A minibinder against a GAF domain-containing protein from Desulfuromonadales

A leucine, set between two histidines in a loop, offered a distinctive hydrophobic foothold on this target, a GAF domain-containing protein from Desulfuromonadales. Beside it lay a strand available for backbone pairing and a loop bearing two arginines. All structures and changes in binding described here were computed, and none was confirmed by experiment.

Target sequence: MTIADFSPHFARTLVATAKKQRLETAATEIAAFFAVTPHEVAFFQVDSRGRSAVFRWPPQAGSTMNIPLKSYGSSLVSATAREERGFINNAFVTTPHLHMFEHVLAEPQQRIPVQKIMSARVSVDGVLRGIIQVCRKGRNRDEAGADFSNDDLLHLEQIAEILARFDL

Starting binder, 76 residues: MIEILDYEQDGHDVTLRVRNSNGSIDEFEFDLDEDDEDAEFRVKVRVELDGDYSFVVVTVTDLDTGEKKYFFIYSN

Computed backbone of the complex, before any changes:
Amino acid sequence: MTIADFSPHFARTLVATAKKQRLETAATEIAAFFAVTPHEVAFFQVDSRGRSAVFRWPPQAGSTMNIPLKSYGSSLVSATAREERGFINNAFVTTPHLHMFEHVLAEPQQRIPVQKIMSARVSVDGVLRGIIQVCRKGRNRDEAGADFSNDDLLHLEQIAEILARFDL
Amino acid sequence: MIEILDYEQDGHDVTLRVRNSNGSIDEFEFDLDEDDEDAEFRVKVRVELDGDYSFVVVTVTDLDTGEKKYFFIYSN
């Protein structure tokens, strides 16, 4: 499916989806577009003062997990917020990072490294509301599949523009 | 391993300073809660390990409800 076909489909799907199910539905549709699983999509919601991002998807058992954004540390989430641009890292396992994506599982299971990731801003009228990430997990680079391209990031940014218009 | 240098709190506003494994110093600012100005919290700050990396966990417990939230700061 091309981005031109996906975009109107994505928008119509979210319009038809009740607020309570929108985030899961969005993650599922995004995962299908990039040929990854829904747990290879992550969404962080930026708080109203822009100081922290709450880890909203994949779902967390029993607690709320936050990442402070007002720092010059090296988290991909804070960099995406600070630099006002999207990022690709196709060698992510060798980059220091919080392993939240690797540890976010609905059931007890083996942790699989995040080999490749892209990260994009979810903004409304220049105001950051969230950060959407798509990764490819694998025990090695080949198992994780293809590198993310600049076109993949552009598509994620276009998808994020649609997503930004919905309450999640 | 990441080291906690200083923790300052003014109401719900927190400033946390750390020394990263490479020796650099970072400062983080965040709110314990943005919605309920009257909420009271117990705050614990600790270093944890995740494989070869260390990070700081700030655990915030609402004293009325017992609900917990966590803030994560990792080493460079």
């Amino acid at each position: 499916m091309t981005i031109a076909d996906f975009s109107p489909h994505f928008a119509r799907t979210l319009v038809a989806t009740a607020k309570k199910q929108r985030l899961e539905t969005a993650a599922t549709e995004i995962a299908a577009f990039f040929a990854v699983t829904p747990h290879e999509v992550a969404f962080f919601q930026v708080d109203s003062r822009g100081r922290s991002a709450v880890f909203r998807w994949p779902p967390q058992a029993g607690s709320t997990m936050n990442i402070p954004l007002k720092s010059y540390g090296s988290s991909l989430v804070s960099a995406t917020a600070r630099e006002e641009r999207g990022f690709i890292n196709n060698a992510f396992v060798t980059t220091p990072h919080l392993h939240m994506f690797e540890h976010v599982l609905a059931e007890p299971q083996q942790r699989i490294p995040v080999q490749k990731i892209m990260s994009a801003r979810v903004s409304v009228d220049g105001v950051l509301r969230g950060i959407i990430q798509v990764c490819r997990k694998g025990r090695n680079r080949d198992e994780a599949g293809a590198d993310f391209s600049n076109d993949d990031l552009l598509h994620l940014e276009q998808i994020a523009e649609i997503l930004a218009r919905f309450d999640l | 391993m990441i080291e906690i240098l200083d923790y300052e709190q003014d109401g719900h506003d927190v400033t946390l300073r750390v020394r990263n494994s490479n020796g650099s110093i970072d400062e983080f600012e965040f709110d314990l809660d943005e919605d309920d100005e009257d909420a009271e919290f117990r705050v614990k700050v600790r270093v944890e390990l995740d494989g070869d990396y260390s990070f700081v966990v700030v655990t915030v417990t609402d004293l009325d409800t017992g609900e917990k939230k966590y803030f994560f700061i990792y080493s460079n």

In the starting model, the binder's sixth strand paired with target Thr64 and Asn66. Binder Phe55, Phe72 and Tyr74 gathered around target Leu98, while binder Phe30, Phe71 and Ile73 rested against target Pro68. Binder Asp13 and Asp31 formed salt bridges at target Arg49 and Arg51. Every edit below refers to the binder and was made on the best design so far.

(1) E27R, D52S and Y70L together were a predicted improvement in binding over the starting design. Binder Leu70 preserved the tyrosine's packing on target Ser63 and its backbone hydrogen bonds to Thr64 and Asn66. Binder position 27 only grazed the target, and position 52 made no lasting contact. A new salt bridge between binder Glu29 and target Arg51 may have helped, although no single edit could be credited. All three were carried forward.

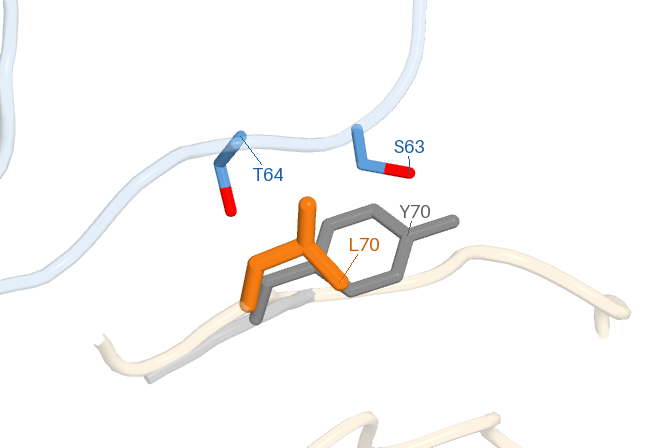
Y70L beside target Ser63 and Thr64, with the old side chain in gray, the new one in orange and target residues in blue. Only one of the repeated predictions is pictured each time, with dashes for its possible hydrogen bonds; the text goes by what most predictions agree on, which may be fewer bonds.

(2) N22S, K68R and L70I likely made the binder looser than the best design so far. Binder position 22 stayed clear of the target, Arg68 kept the backbone bond to target Thr64, and Ile70 reproduced the leucine's contacts. The contacts did not explain the decline, and the edits were dropped.

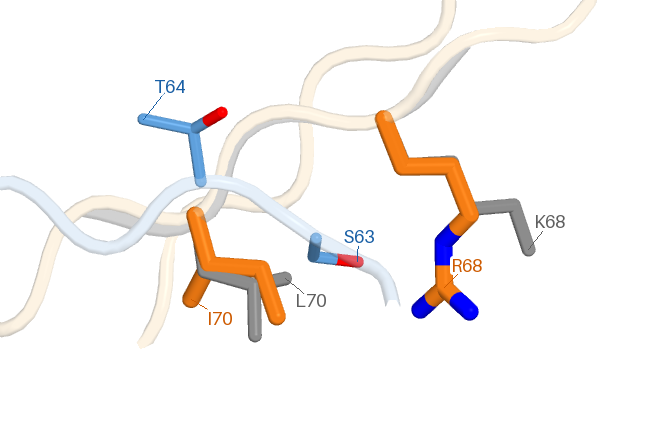
L70I and K68R near target Ser63 and Thr64.

(3) F28Y with E34K weakened predicted binding greatly, and no reliable complex was obtained. Binder Phe28 had packed on target Ser71 and Gly73, while binder Glu34 had hydrogen-bonded to target Ser48 close to the like-charged Asp47. A lysine might have been expected to suit that aspartate, but it would also approach target Arg49. Either edit could have been responsible, and neither was kept.

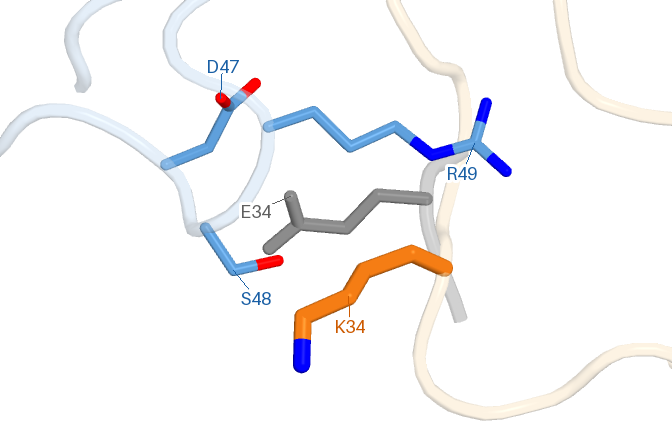
E34K with target Asp47, Ser48 and Arg49.

(4) With F28Q, D31K and Y53V, predicted binding came out far weaker, and the binder could not be placed with confidence. D31K put a positive charge where the aspartate had bridged target Arg49 and Arg51, plausibly turning attraction into repulsion. The other edits removed aromatic rings, one from beside target Ser71 and one from target His97 and His99. The variant was discarded.

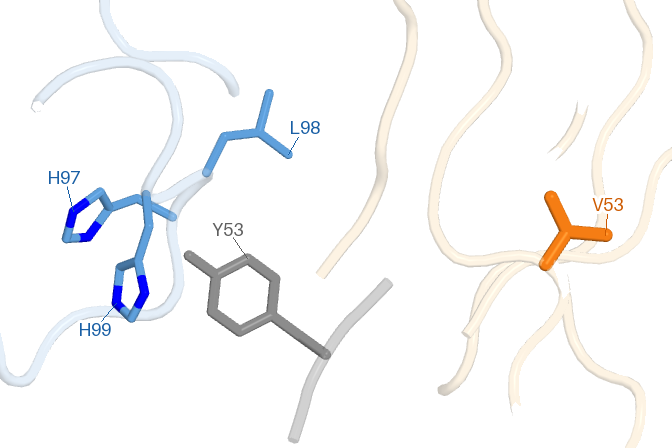
Y53V, laid onto the earlier design's pose, with target His97, Leu98 and His99.

(5) For the D13F and Y74K variant, the computed strength of binding shrank sharply. Binder Phe13 could not replace the salt bridge to target Arg51. Binder Lys74 only brushed target Leu98, whereas the tyrosine had packed on Ser74, Pro96, His97 and Leu98. The binder shifted, and its Phe28, Glu29 and Asp31 also lost contacts, perhaps because two separate anchors had been disturbed at once. Both edits were rejected.

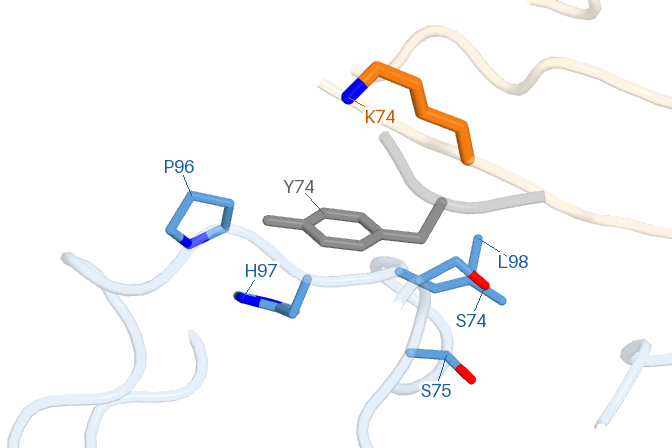
Y74K with target Ser74, Ser75, Pro96, His97 and Leu98.

(6) The variant carrying L70I, F71H and I73V was predicted to associate far less readily than the best design so far, and it yielded no dependable pose. Binder Phe71 had lain against target Asn66 and Pro68, and Ile73 against the same proline. A more polar histidine and a shorter valine probably covered that nonpolar ring less well, although L70I may have contributed. None was retained.

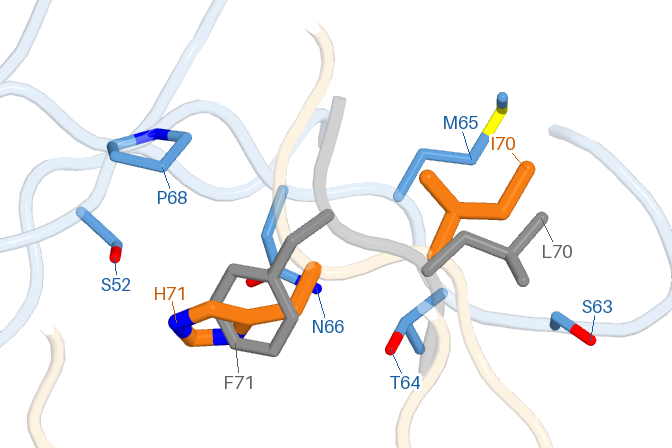
L70I and F71H, laid onto the earlier design's pose, with target Ser52, Ser63 to Asn66, and Pro68.

(7) In terms of predicted binding, Y53L with L70Y was neither a gain nor a loss. Binder Leu53 gave up the tyrosine's hydrogen bonds to target His97 and His99 but packed along Pro96, His97 and Leu98. Binder Tyr70 made the same contacts as leucine, as suited a position that bonded through its backbone. Binder Glu29 lost its salt bridge, and Tyr74 its contact with target Pro96. Gains and losses may have cancelled, and the best design so far stood.

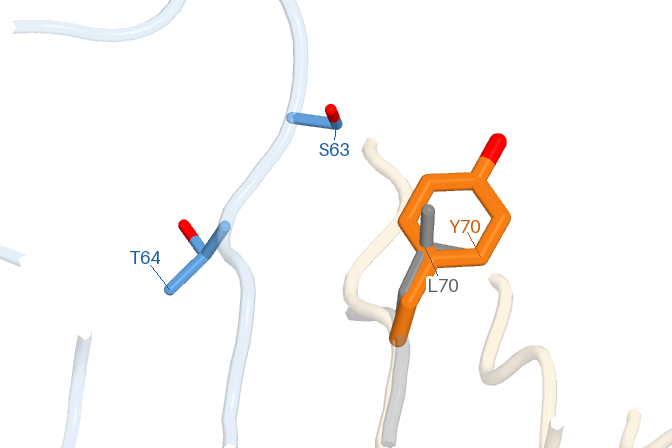
L70Y beside target Ser63 and Thr64.

(8) Y74Q and S75G likely made the binder much tighter. Where the tyrosine had only packed, binder Gln74 hydrogen-bonded to target Ser74 and to the backbone of Pro96 and Leu98, while lying against Ser75, His97 and Leu98. An amide can both donate and accept hydrogen bonds, which seemed to suit this loop backbone better than a ring or the earlier lysine. Binder Gly75 added a backbone bond to target Ser74, where serine had made no stable contact. Although binder Phe72 lost its packing on target Met100, the pair was carried forward, with the credit shared.

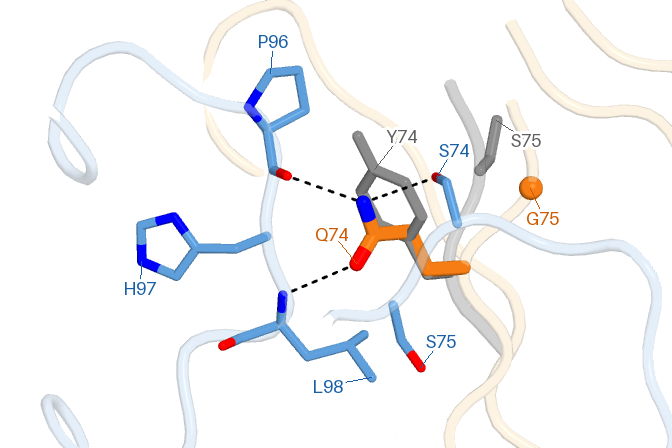
Y74Q and S75G with target Ser74, Ser75, Pro96, His97 and Leu98.

(9) F28N, Y53V and L70R weakened predicted binding severely, leaving no credible model of the complex. The edits removed the binder rings that had met target Ser71, Gly73 and Pro96, and placed a charge in the paired strand beside target Ser63. Changes at binder Phe28 and a valine at position 53 had both appeared in earlier poor variants, but never alone, so the cause remained open. The edits were set aside.

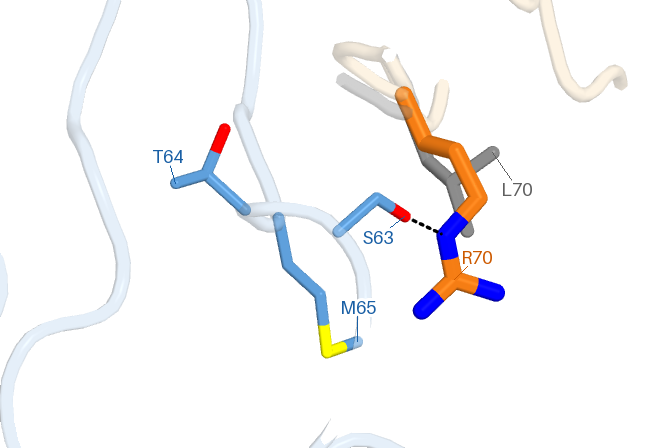
L70R near target Ser63, Thr64 and Met65.

(10) With E8K, E34P and F55Y, predicted binding came out stronger than for the best design so far. Binder Pro34 packed on target Asp47 and Arg49, removing the glutamate's like-charge encounter with Asp47, and binder Asp35 took over hydrogen bonding to target Ser48. Since the lysine variant had fared badly, a compact, neutral residue may have suited this spot better than either charge. Binder Tyr55 still met target Leu98, and Lys8 made no persistent contact. Binder Glu29 and Asp31 lost contacts with target Arg51. All three edits were adopted, their separate effects unresolved.

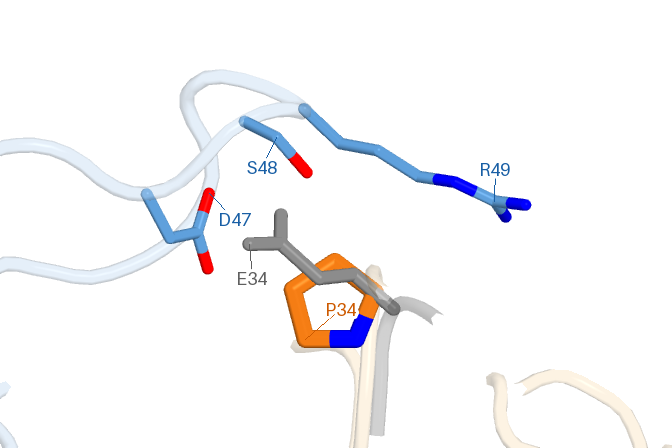
E34P with target Asp47, Ser48 and Arg49.

(11) For the F30Y and F72Y variant, the predicted strength of binding fell steeply. Binder Tyr72 kept the phenylalanine's contacts with target Met65, Asn66 and Leu98. Binder Tyr30, however, left target Pro68 for Arg51 and Ser52, hydrogen-bonding to the serine. Binder Asp13 and Asp31 lost their salt bridges, and new contacts, including a bridge from binder Asp33 to target Arg49, apparently did not compensate. Neither edit was kept.

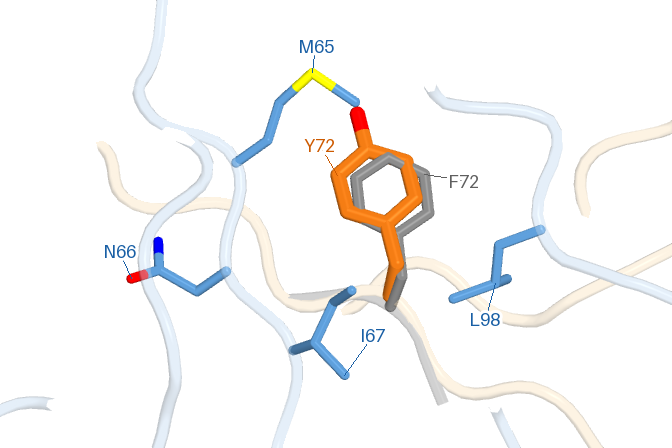
F72Y with target Met65, Asn66, Ile67 and Leu98.

(12) The variant with F30Y, E37P and G51R was predicted to associate much less readily than the best design so far. Here binder Tyr30 remained on target Pro68, so displacement of the ring could not be the whole explanation. Binder Pro37 skimmed target Arg49, and the new binder arginine found no steady partner. Binder Asp50, next to the replaced glycine, lost its hydrogen bond to target His99, and binder Leu70 left target Ser63. The variant was dropped.

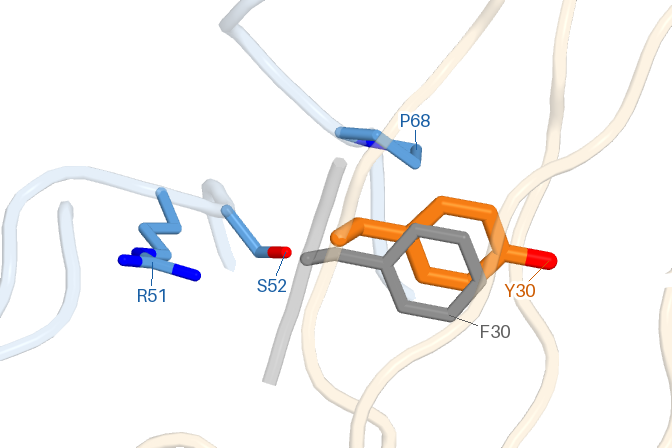
F30Y with target Arg51, Ser52 and Pro68.

(13) In terms of predicted binding, F30Y, Y53L and F72Y were a step backward. Both new tyrosines kept the contacts of the phenylalanines they replaced. Binder Leu53 extended its packing from target Pro96 to His97 and Leu98, while binder Gln74 lost its packing on His97. Hydroxyls without partners in nonpolar surroundings may have been costly, but the contacts offered little explanation. The edits were not adopted.

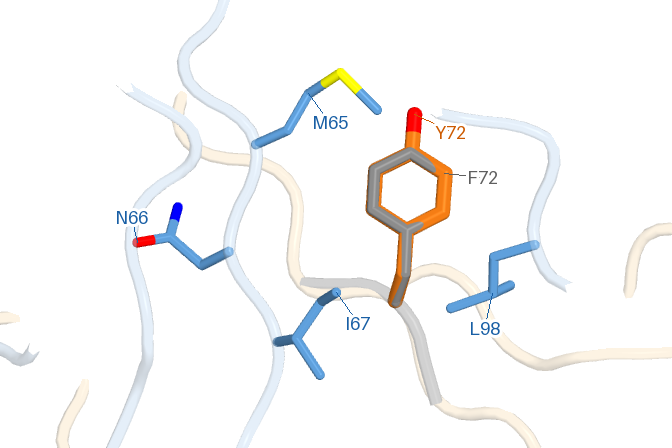
F72Y beside target Met65, Asn66, Ile67 and Leu98.

(14) F30Y and Y53L likely made the binder far looser. Binder Tyr30 still lay on target Pro68, but Leu53 no longer held any contact, where the tyrosine had packed on target Pro96. Binder Pro34 lost target Arg49, and Asp50 lost its bond to target His99. The decline exceeded that of the preceding variant, suggesting that F72Y was not harmful in itself in this setting. Both edits were discarded.

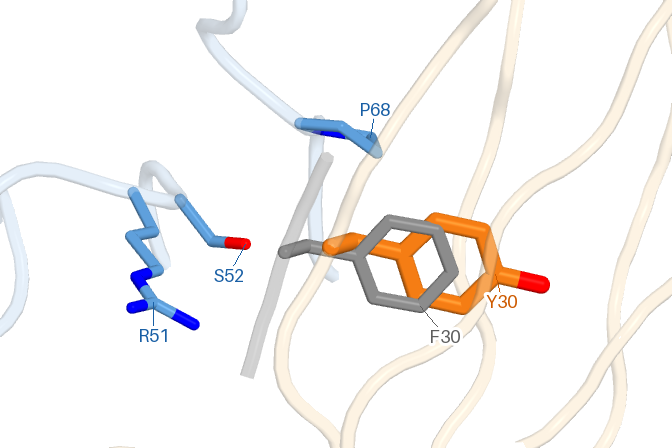
F30Y near target Arg51, Ser52 and Pro68.

(15) L16M with F30Y weakened predicted binding markedly. Binder position 16 had no steady contact before or after. Binder Tyr30 again turned to target Arg51 and Ser52, while binder Phe28 moved onto Pro68 and binder Val18 and Asp26 met target Tyr72. The salt bridges of binder Asp13 and Asp31 disappeared, as did the packing of Pro34 on target Asp47, which probably outweighed the additions. The pair was rejected.

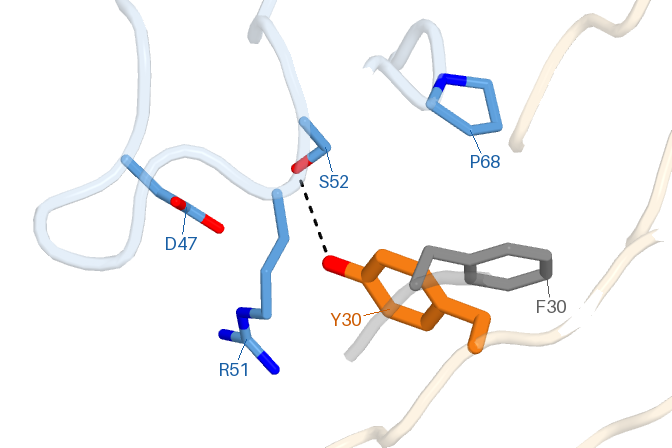
F30Y with target Asp47, Arg51, Ser52 and Pro68.

(16) With F30Y, F41Y and K44E, predicted binding came out far weaker, and none was retained. Binder positions 41 and 44 did not engage the target, and the interface rearranged just as in the preceding variant. Every variant containing Tyr30 had thus declined, whatever accompanied it. F30Y was never tested alone, but its hydroxyl plausibly fitted poorly beside target Pro68, whether the ring stayed or turned away.

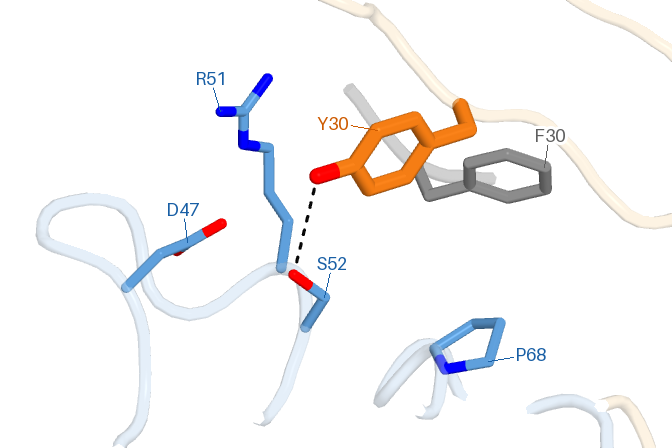
F30Y among target Asp47, Arg51, Ser52 and Pro68.

The best design overall was variant 10, which carried E8K, E27R, E34P, D52S, F55Y, Y70L, Y74Q and S75G. Its interface was modelled with confidence, and it was predicted to bind far better than the starting design.

Final binder: MIEILDYKQDGHDVTLRVRNSNGSIDRFEFDLDPDDEDAEFRVKVRVELDGSYSYVVVTVTDLDTGEKKLFFIQGN

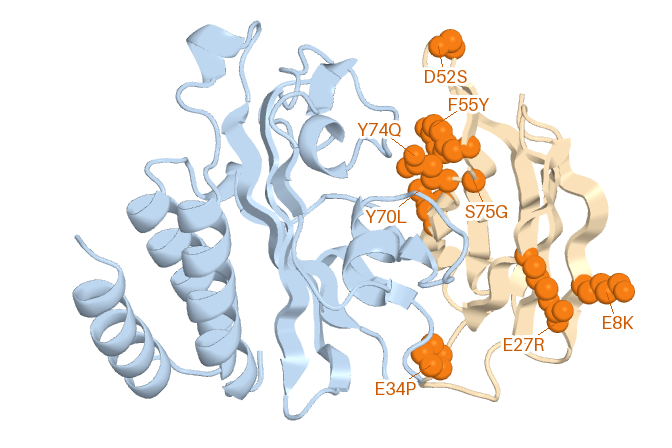
The whole final complex, with the target in pale blue, the binder in pale orange and side chains that differ from the start as orange spheres.

The predictions favored a binder strand paired with target Thr64 and Asn66 through binder positions 68, 70 and 72, with leucine or tyrosine tolerated at 70. They favored nonpolar Phe30, Phe71 and Ile73 over target Pro68, and aromatic rings at 55 and 72 against target Leu98. At that leucine's loop, the largest predicted gain came with Gln74 and Gly75, supported by binder Tyr53 on target Pro96 and Asp50 at target His99. Target Arg49 and Arg51 were best met by binder aspartates at 31 and 13, with neutral Pro34 beside target Asp47.

The predictions argued most consistently against tyrosine at binder position 30. They also disfavored replacing Phe28 or Asp13, lysine at 31, 34 or 74, valine at 53, isoleucine or arginine at 70, and smaller or more polar residues at 71 and 73, although each of these was seen only alongside other edits.